The target is a protein adenylyltransferase from Methanomicrobia, or possibly one domain of it: MDVLAIVKKNKTFLKERFGVKKIGVFGSMVRGEANEESDVDVLVEFENTKKSFDNFMELSFFLEDLFAKKVDLITTSGLDKYVRPYVEREVVWCEK

The starting binder is an antibody Fv: VH: QVQLVQSGAEVKKPGASVKVSCKAFGYTFTDYVIHWVRQAPGQGLEWVGWINPDSGYTKYAQKFQGRVTMTRDTSISTAYMELSRLRSDDTAVYYCARRDEIEYVRAFGVWGQGTMVTVSS VL: DIQMTQSPSSVSASVGDRVTIACRASQDIMKQLNWYQQRPGKAPQLLIYAADNLQSGVPSRFSGSGSGTDFTLTINSLQPEDFATYYCQQYLFSERTFGGGTKLEIK

The site is largely helical. One stretch of the target presents I6, K9, F13, R17 and F18, and another presents E58, F61, F62, E64 and D65 before leading into a loop bearing A68, K69 and K70. The light chain covers the phenylalanines and R17, the heavy chain covers E64 and the loop, and arginines from both converge on D65. Residues are numbered sequentially along each chain, without an antibody numbering scheme. All structures and binding outcomes here are computed predictions, not measurements.

The first mutant combines heavy-chain D54K with light-chain F93H. D54, in CDR-H2, only grazes target E36, while F93, in CDR-L3, rests against target F18, E58, F61 and F62. Carrying these edits, the binder is predicted to interact with the target far more weakly than the starting design does. No reliable bound structure emerges, so contacts cannot explain the loss, and the effect of the charge reversal cannot be separated from that of the histidine.

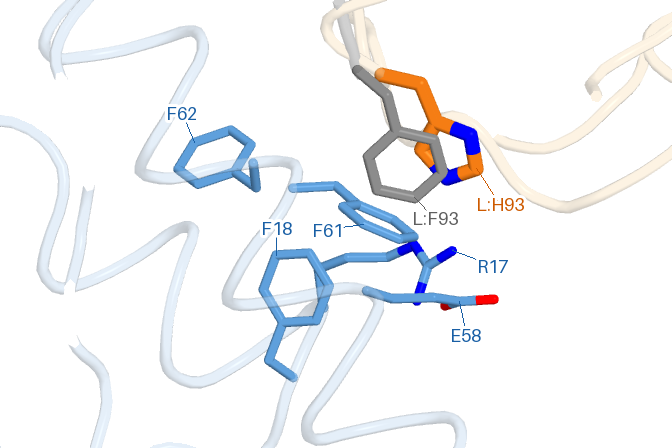
Light-chain F93H, overlaid on the earlier design's pose, with the old side chain in gray, the new one in orange and target R17, F18, E58, F61 and F62 in blue. Here and below, any dashes link polar atoms that lie close in one sampled model; the text goes by what most predictions agree on, which may be fewer bonds.

Heavy-chain D54F, alone, puts an aromatic ring in place of the aspartate that skirts target E36. In predicted binding, this leaves the binder on par with the starting design, which remains the best design so far. The ring does settle against E36, but a hydrophobic group probably gains little from meeting a charged loop residue.

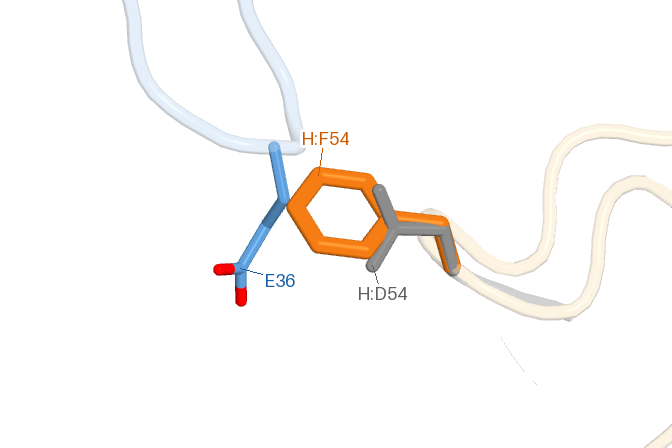
Heavy-chain D54F beside target E36.

The next mutant pairs heavy-chain Y104W with light-chain F93I. Y104, in CDR-H3, lies against target I6 and K9, and F93 lies on the patch around target F61. This variant is predicted to bind less avidly than the best design so far. The tryptophan finds no lasting contact, and the isoleucine keeps only F61. Elsewhere, light-chain L92 reaches target R17 and light-chain S94 gains a hydrogen bond to target E64, but heavy-chain W50 loses its hydrogen bond to target D65, and heavy-chain Y57 and R106 lose their packing against target E64 and L66, respectively. The altered shapes may shift the whole interface, though neither edit can be singled out.

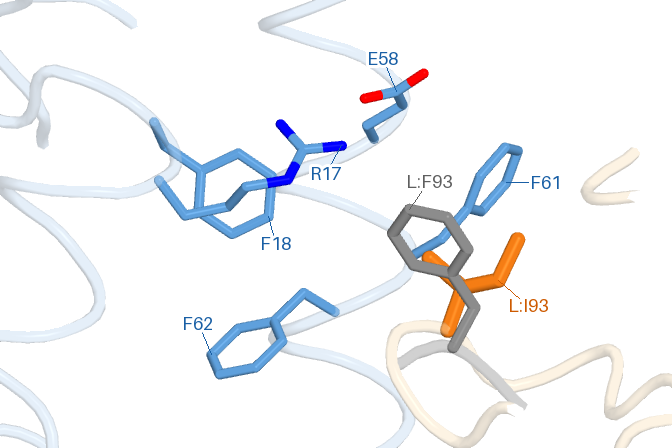
Light-chain F93I with target R17, F18, E58, F61 and F62.

Light-chain F93N substitutes a small polar amide for the ring that touches target F18, E58, F61 and F62. For this variant, the modelled interface binds about as well as that of the best design so far, and the edit is not kept. The asparagine has no stable partner, while neighbouring L92 picks up target R17. Despite its extensive packing, the ring apparently contributes little to predicted binding, or little that cannot be made up nearby.

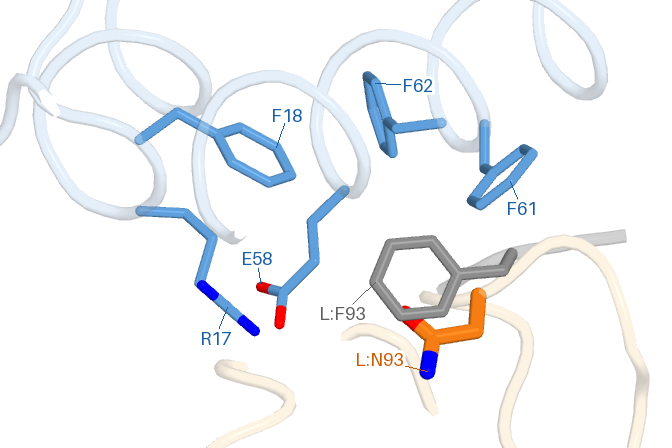
Light-chain F93N with target R17, F18, E58, F61 and F62.

Light-chain Q32F and Y91K come together. Q32, in CDR-L1, leans on target F13, and Y91, in CDR-L3, makes marginal contact with target D65. With both edits, computed binding drops far below that of the best design so far. The complex has no dependable geometry to inspect. A lysine near an aspartate might seem attractive, but D65 is already surrounded by arginines, and the tyrosine may help support its own loop; both ideas are conjecture.

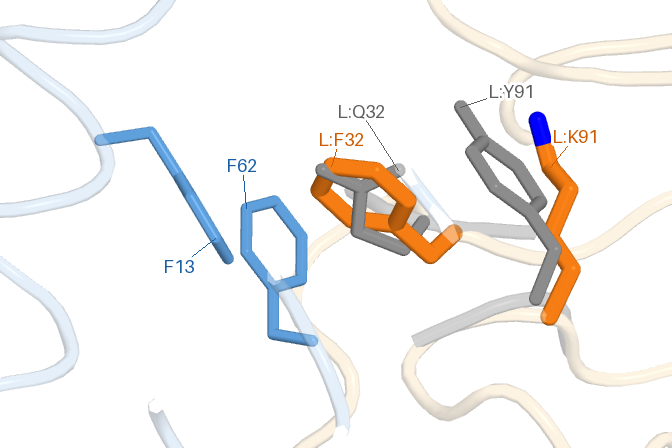
Light-chain Q32F and Y91K with target F13 and F62.

Heavy-chain Y57F removes the hydroxyl from a CDR-H2 tyrosine that hydrogen-bonds to target E64 and lies along E64, K69 and K70. Carrying this edit, the binder forms a predicted interaction that roughly matches that of the best design so far, so the tyrosine stays. The phenylalanine gives up E64 but sits against target A68, K69 and K70. The hydrogen bond thus seems dispensable when a ring still covers the loop, perhaps because water can satisfy the glutamate instead.

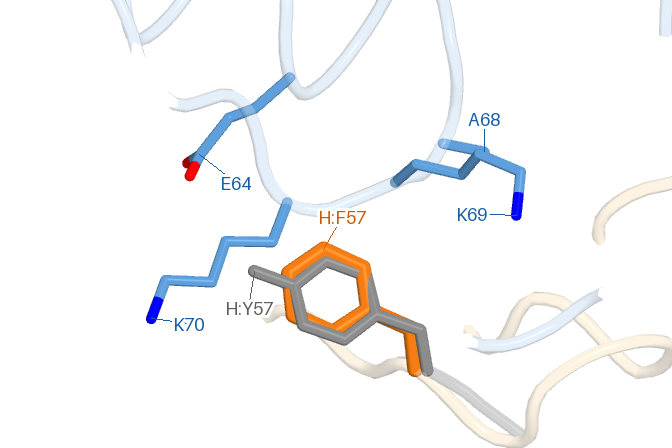
Heavy-chain Y57F with target E64, A68, K69 and K70.

Another mutant introduces glycines through heavy-chain K59G and light-chain D28G. K59 forms a salt bridge with target E64, and D28, in CDR-L1, hydrogen-bonds through its backbone to target R17. The pair is expected to make the binder far inferior to the best design so far. No trustworthy binding mode is found. Glycine cannot supply the salt bridge and may loosen either loop, but each edit's share of the loss is unknown.

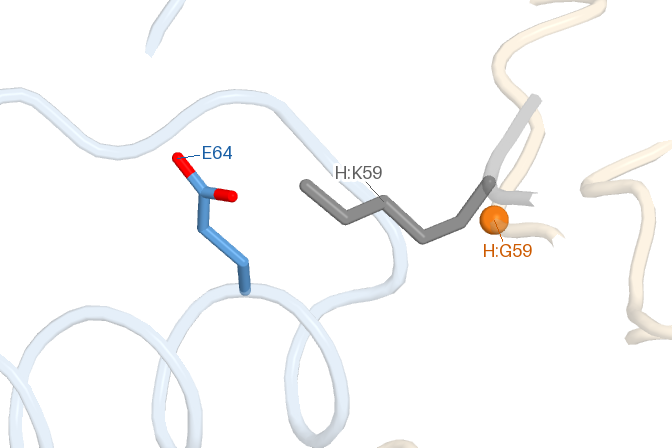
Heavy-chain K59G beside target E64.

Light-chain Q32F now appears alone, replacing the glutamine next to target F13. This variant is predicted to bind less avidly than the best design so far. The new ring touches target F13 and F62, but light-chain L92 loses its hold on F13. An aromatic side chain suits this patch chemically, yet here it seems to compete with a neighbour for the same surface. The loss is milder than with Y91K included, suggesting that the lysine adds harm in that pairing.

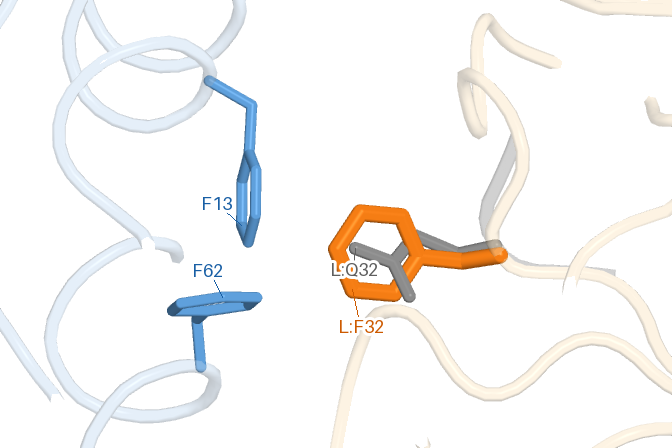
Light-chain Q32F with target F13 and F62.

Light-chain F93K places a flexible, positively charged side chain where the ring meets target F18, E58, F61 and F62. For this variant, the computed interface binds much like that of the best design so far, and F93 is retained. The lysine makes no persistent contact, even with acidic E58. Together with F93N, this suggests a tolerant position, where losing the ring's contacts does not by itself account for the earlier paired results.

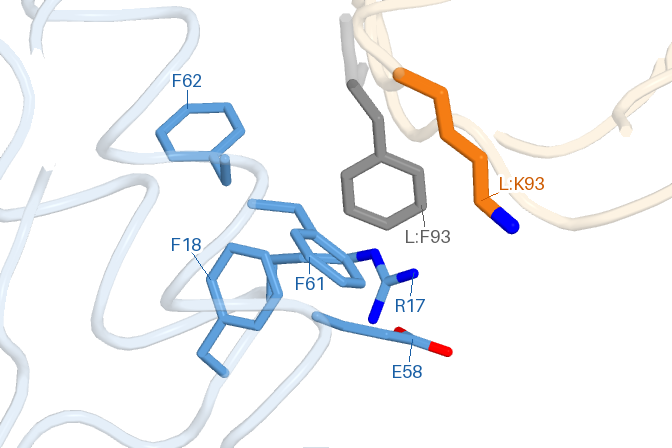
Light-chain F93K with target R17, F18, E58, F61 and F62.

Heavy-chain R99Q changes a CDR-H3 arginine that forms a salt bridge with target D65 and a hydrogen bond to its backbone. With this edit, modelled binding falls steeply from that of the best design so far. The glutamine does not steadily engage the target, and heavy-chain Y57 loses its packing against target E64. Glutamine can donate hydrogen bonds but is shorter and neutral, so the position probably needs the charge of arginine, its reach, or both.

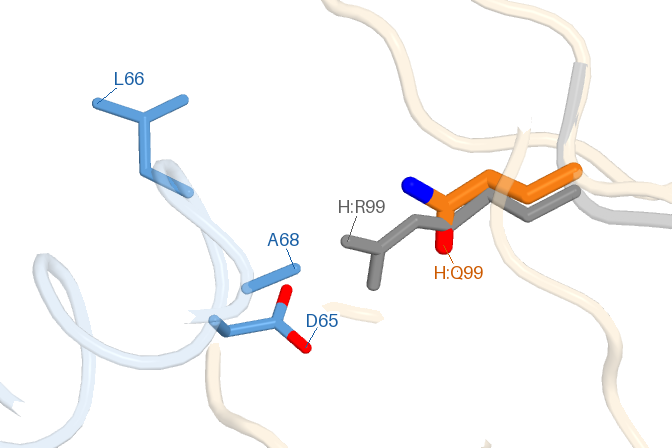
Heavy-chain R99Q with target D65, L66 and A68.

Light-chain Q32G and R96H alter the glutamine against target F13 and a CDR-L3 arginine that pairs with target D65. Carrying both, the binder is predicted to form a much weaker interaction than the best design so far. It cannot be placed on the target with confidence. Histidine is short and mostly uncharged at neutral pH, making a lost salt bridge plausible, although the glycine may also contribute.

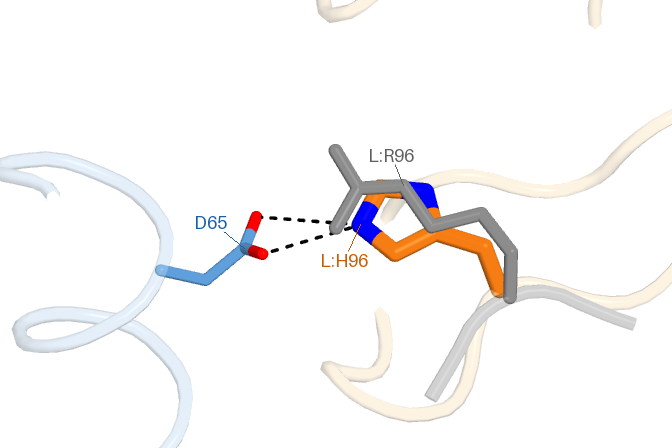
Light-chain R96H beside target D65.

Light-chain R96Y changes only the arginine of that salt bridge to target D65. In terms of predicted binding, it leaves the binder far inferior to the best design so far. Again no credible complex emerges, but this time the loss belongs to a single edit. Both the tyrosine and histidine results fit the inference that D65 needs a long, positively charged partner here.

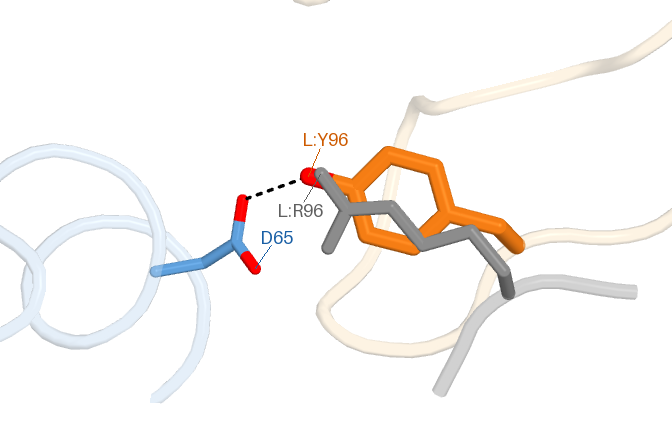
Light-chain R96Y beside target D65.

Light-chain Q27I and D28E alter adjacent CDR-L1 residues that hydrogen-bond to target R17, D28 doing so through its backbone. This variant is expected to bind more avidly than the starting design, and it becomes the best design so far, with both edits carried forward. I27 only brushes R17, while E28 keeps the backbone hydrogen bond and also lies against the arginine. Heavy-chain S55 gains contact with target E36 as well. The longer acidic side chain may fit R17 better, but the credit belongs to the pair.

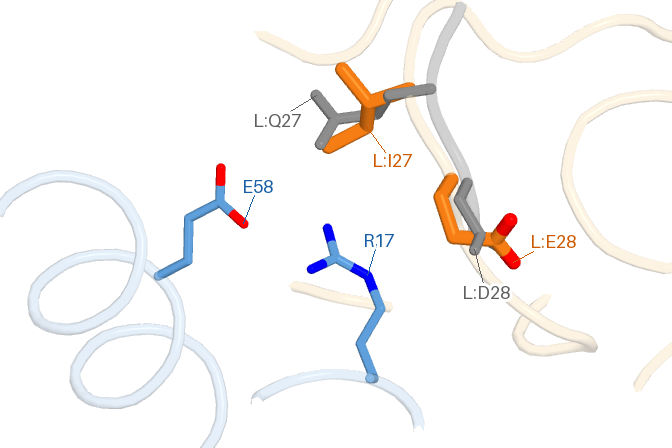
Light-chain D28E and Q27I with target R17 and E58.

On this background come light-chain L92D and F93H. L92 touches target F13 and F62, and F93 now touches target E58 and F61. For this variant, the modelled interface binds worse than that of the best design so far, and neither edit is kept. The aspartate trades the phenylalanines for a salt bridge with target R17, the histidine retains only E58, and heavy-chain Y104 loses target K9. Since position 93 tolerates other polar residues, the loss of leucine's hydrophobic contact is a reasonable suspect. However, both mutants containing F93H fare poorly, so the histidine cannot be cleared.

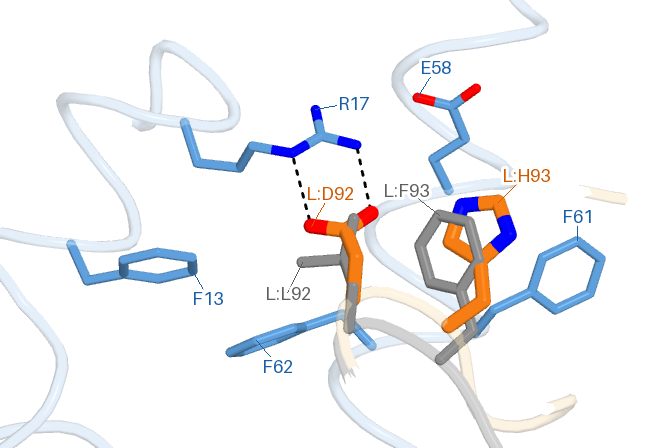
Light-chain F93H and L92D with target F13, R17, E58, F61 and F62.

Light-chain S94Y enlarges a CDR-L3 serine that, in the current design, only skims target F61, E64 and D65. With this edit, computed binding rises above that of the best design so far, and the tyrosine is kept. It lies against F61 and D65, and heavy-chain Y104 gains contact with target I6. The ring probably fills space that serine leaves open, offering an aromatic surface to F61 and a hydroxyl compatible with the polar surroundings.

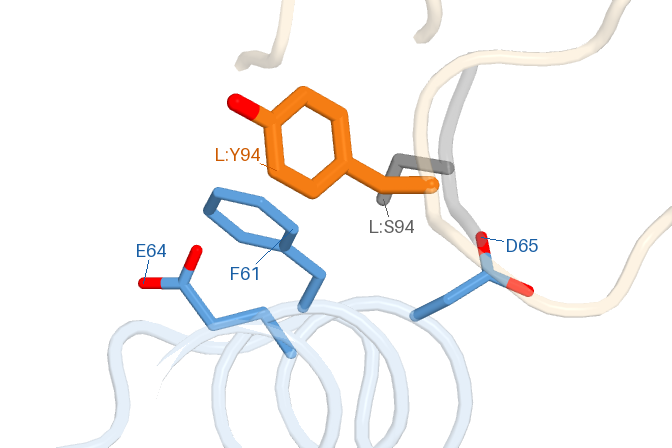
Light-chain S94Y with target F61, E64 and D65.

The best design overall carries light-chain Q27I, D28E and S94Y. It has a confidently modelled interface and is predicted to bind better than the starting design.

Its sequence is: VH: QVQLVQSGAEVKKPGASVKVSCKAFGYTFTDYVIHWVRQAPGQGLEWVGWINPDSGYTKYAQKFQGRVTMTRDTSISTAYMELSRLRSDDTAVYYCARRDEIEYVRAFGVWGQGTMVTVSS VL: DIQMTQSPSSVSASVGDRVTIACRASIEIMKQLNWYQQRPGKAPQLLIYAADNLQSGVPSRFSGSGSGTDFTLTINSLQPEDFATYYCQQYLFYERTFGGGTKLEIK

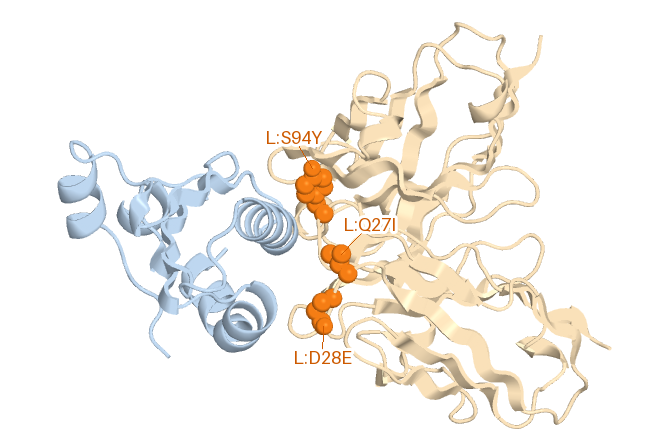
The whole final complex, with the target in pale blue, the binder in pale orange and the side chains that differ from the start as orange spheres.

Against this target, the predictions favor a binder that surrounds D65 with positive charge. Arginines at heavy-chain 99 and light-chain 96 have the clearest support, since a single replacement at either brings a large predicted loss. Heavy-chain R106 and W50 also engage target D65, and heavy-chain K59 pairs with target E64, though their individual worth is untested. The target's aromatic surface appears best served by tyrosine at light-chain 94 against F61 and, less certainly, leucine at light-chain 92 against F13. Near target R17, light-chain isoleucine 27 and glutamate 28 are favored as a pair.

There is latitude for phenylalanine at heavy-chain 54 or 57, and for asparagine or lysine at light-chain 93, all without predicted gain. The predictions disfavor neutral replacements for the tested arginines and phenylalanine at light-chain 32. On the weaker evidence of paired edits, they also counsel against lysine at heavy-chain 54 or light-chain 91, tryptophan at heavy-chain 104, aspartate at light-chain 92, histidine or isoleucine at light-chain 93, and glycine in place of residues that touch the target.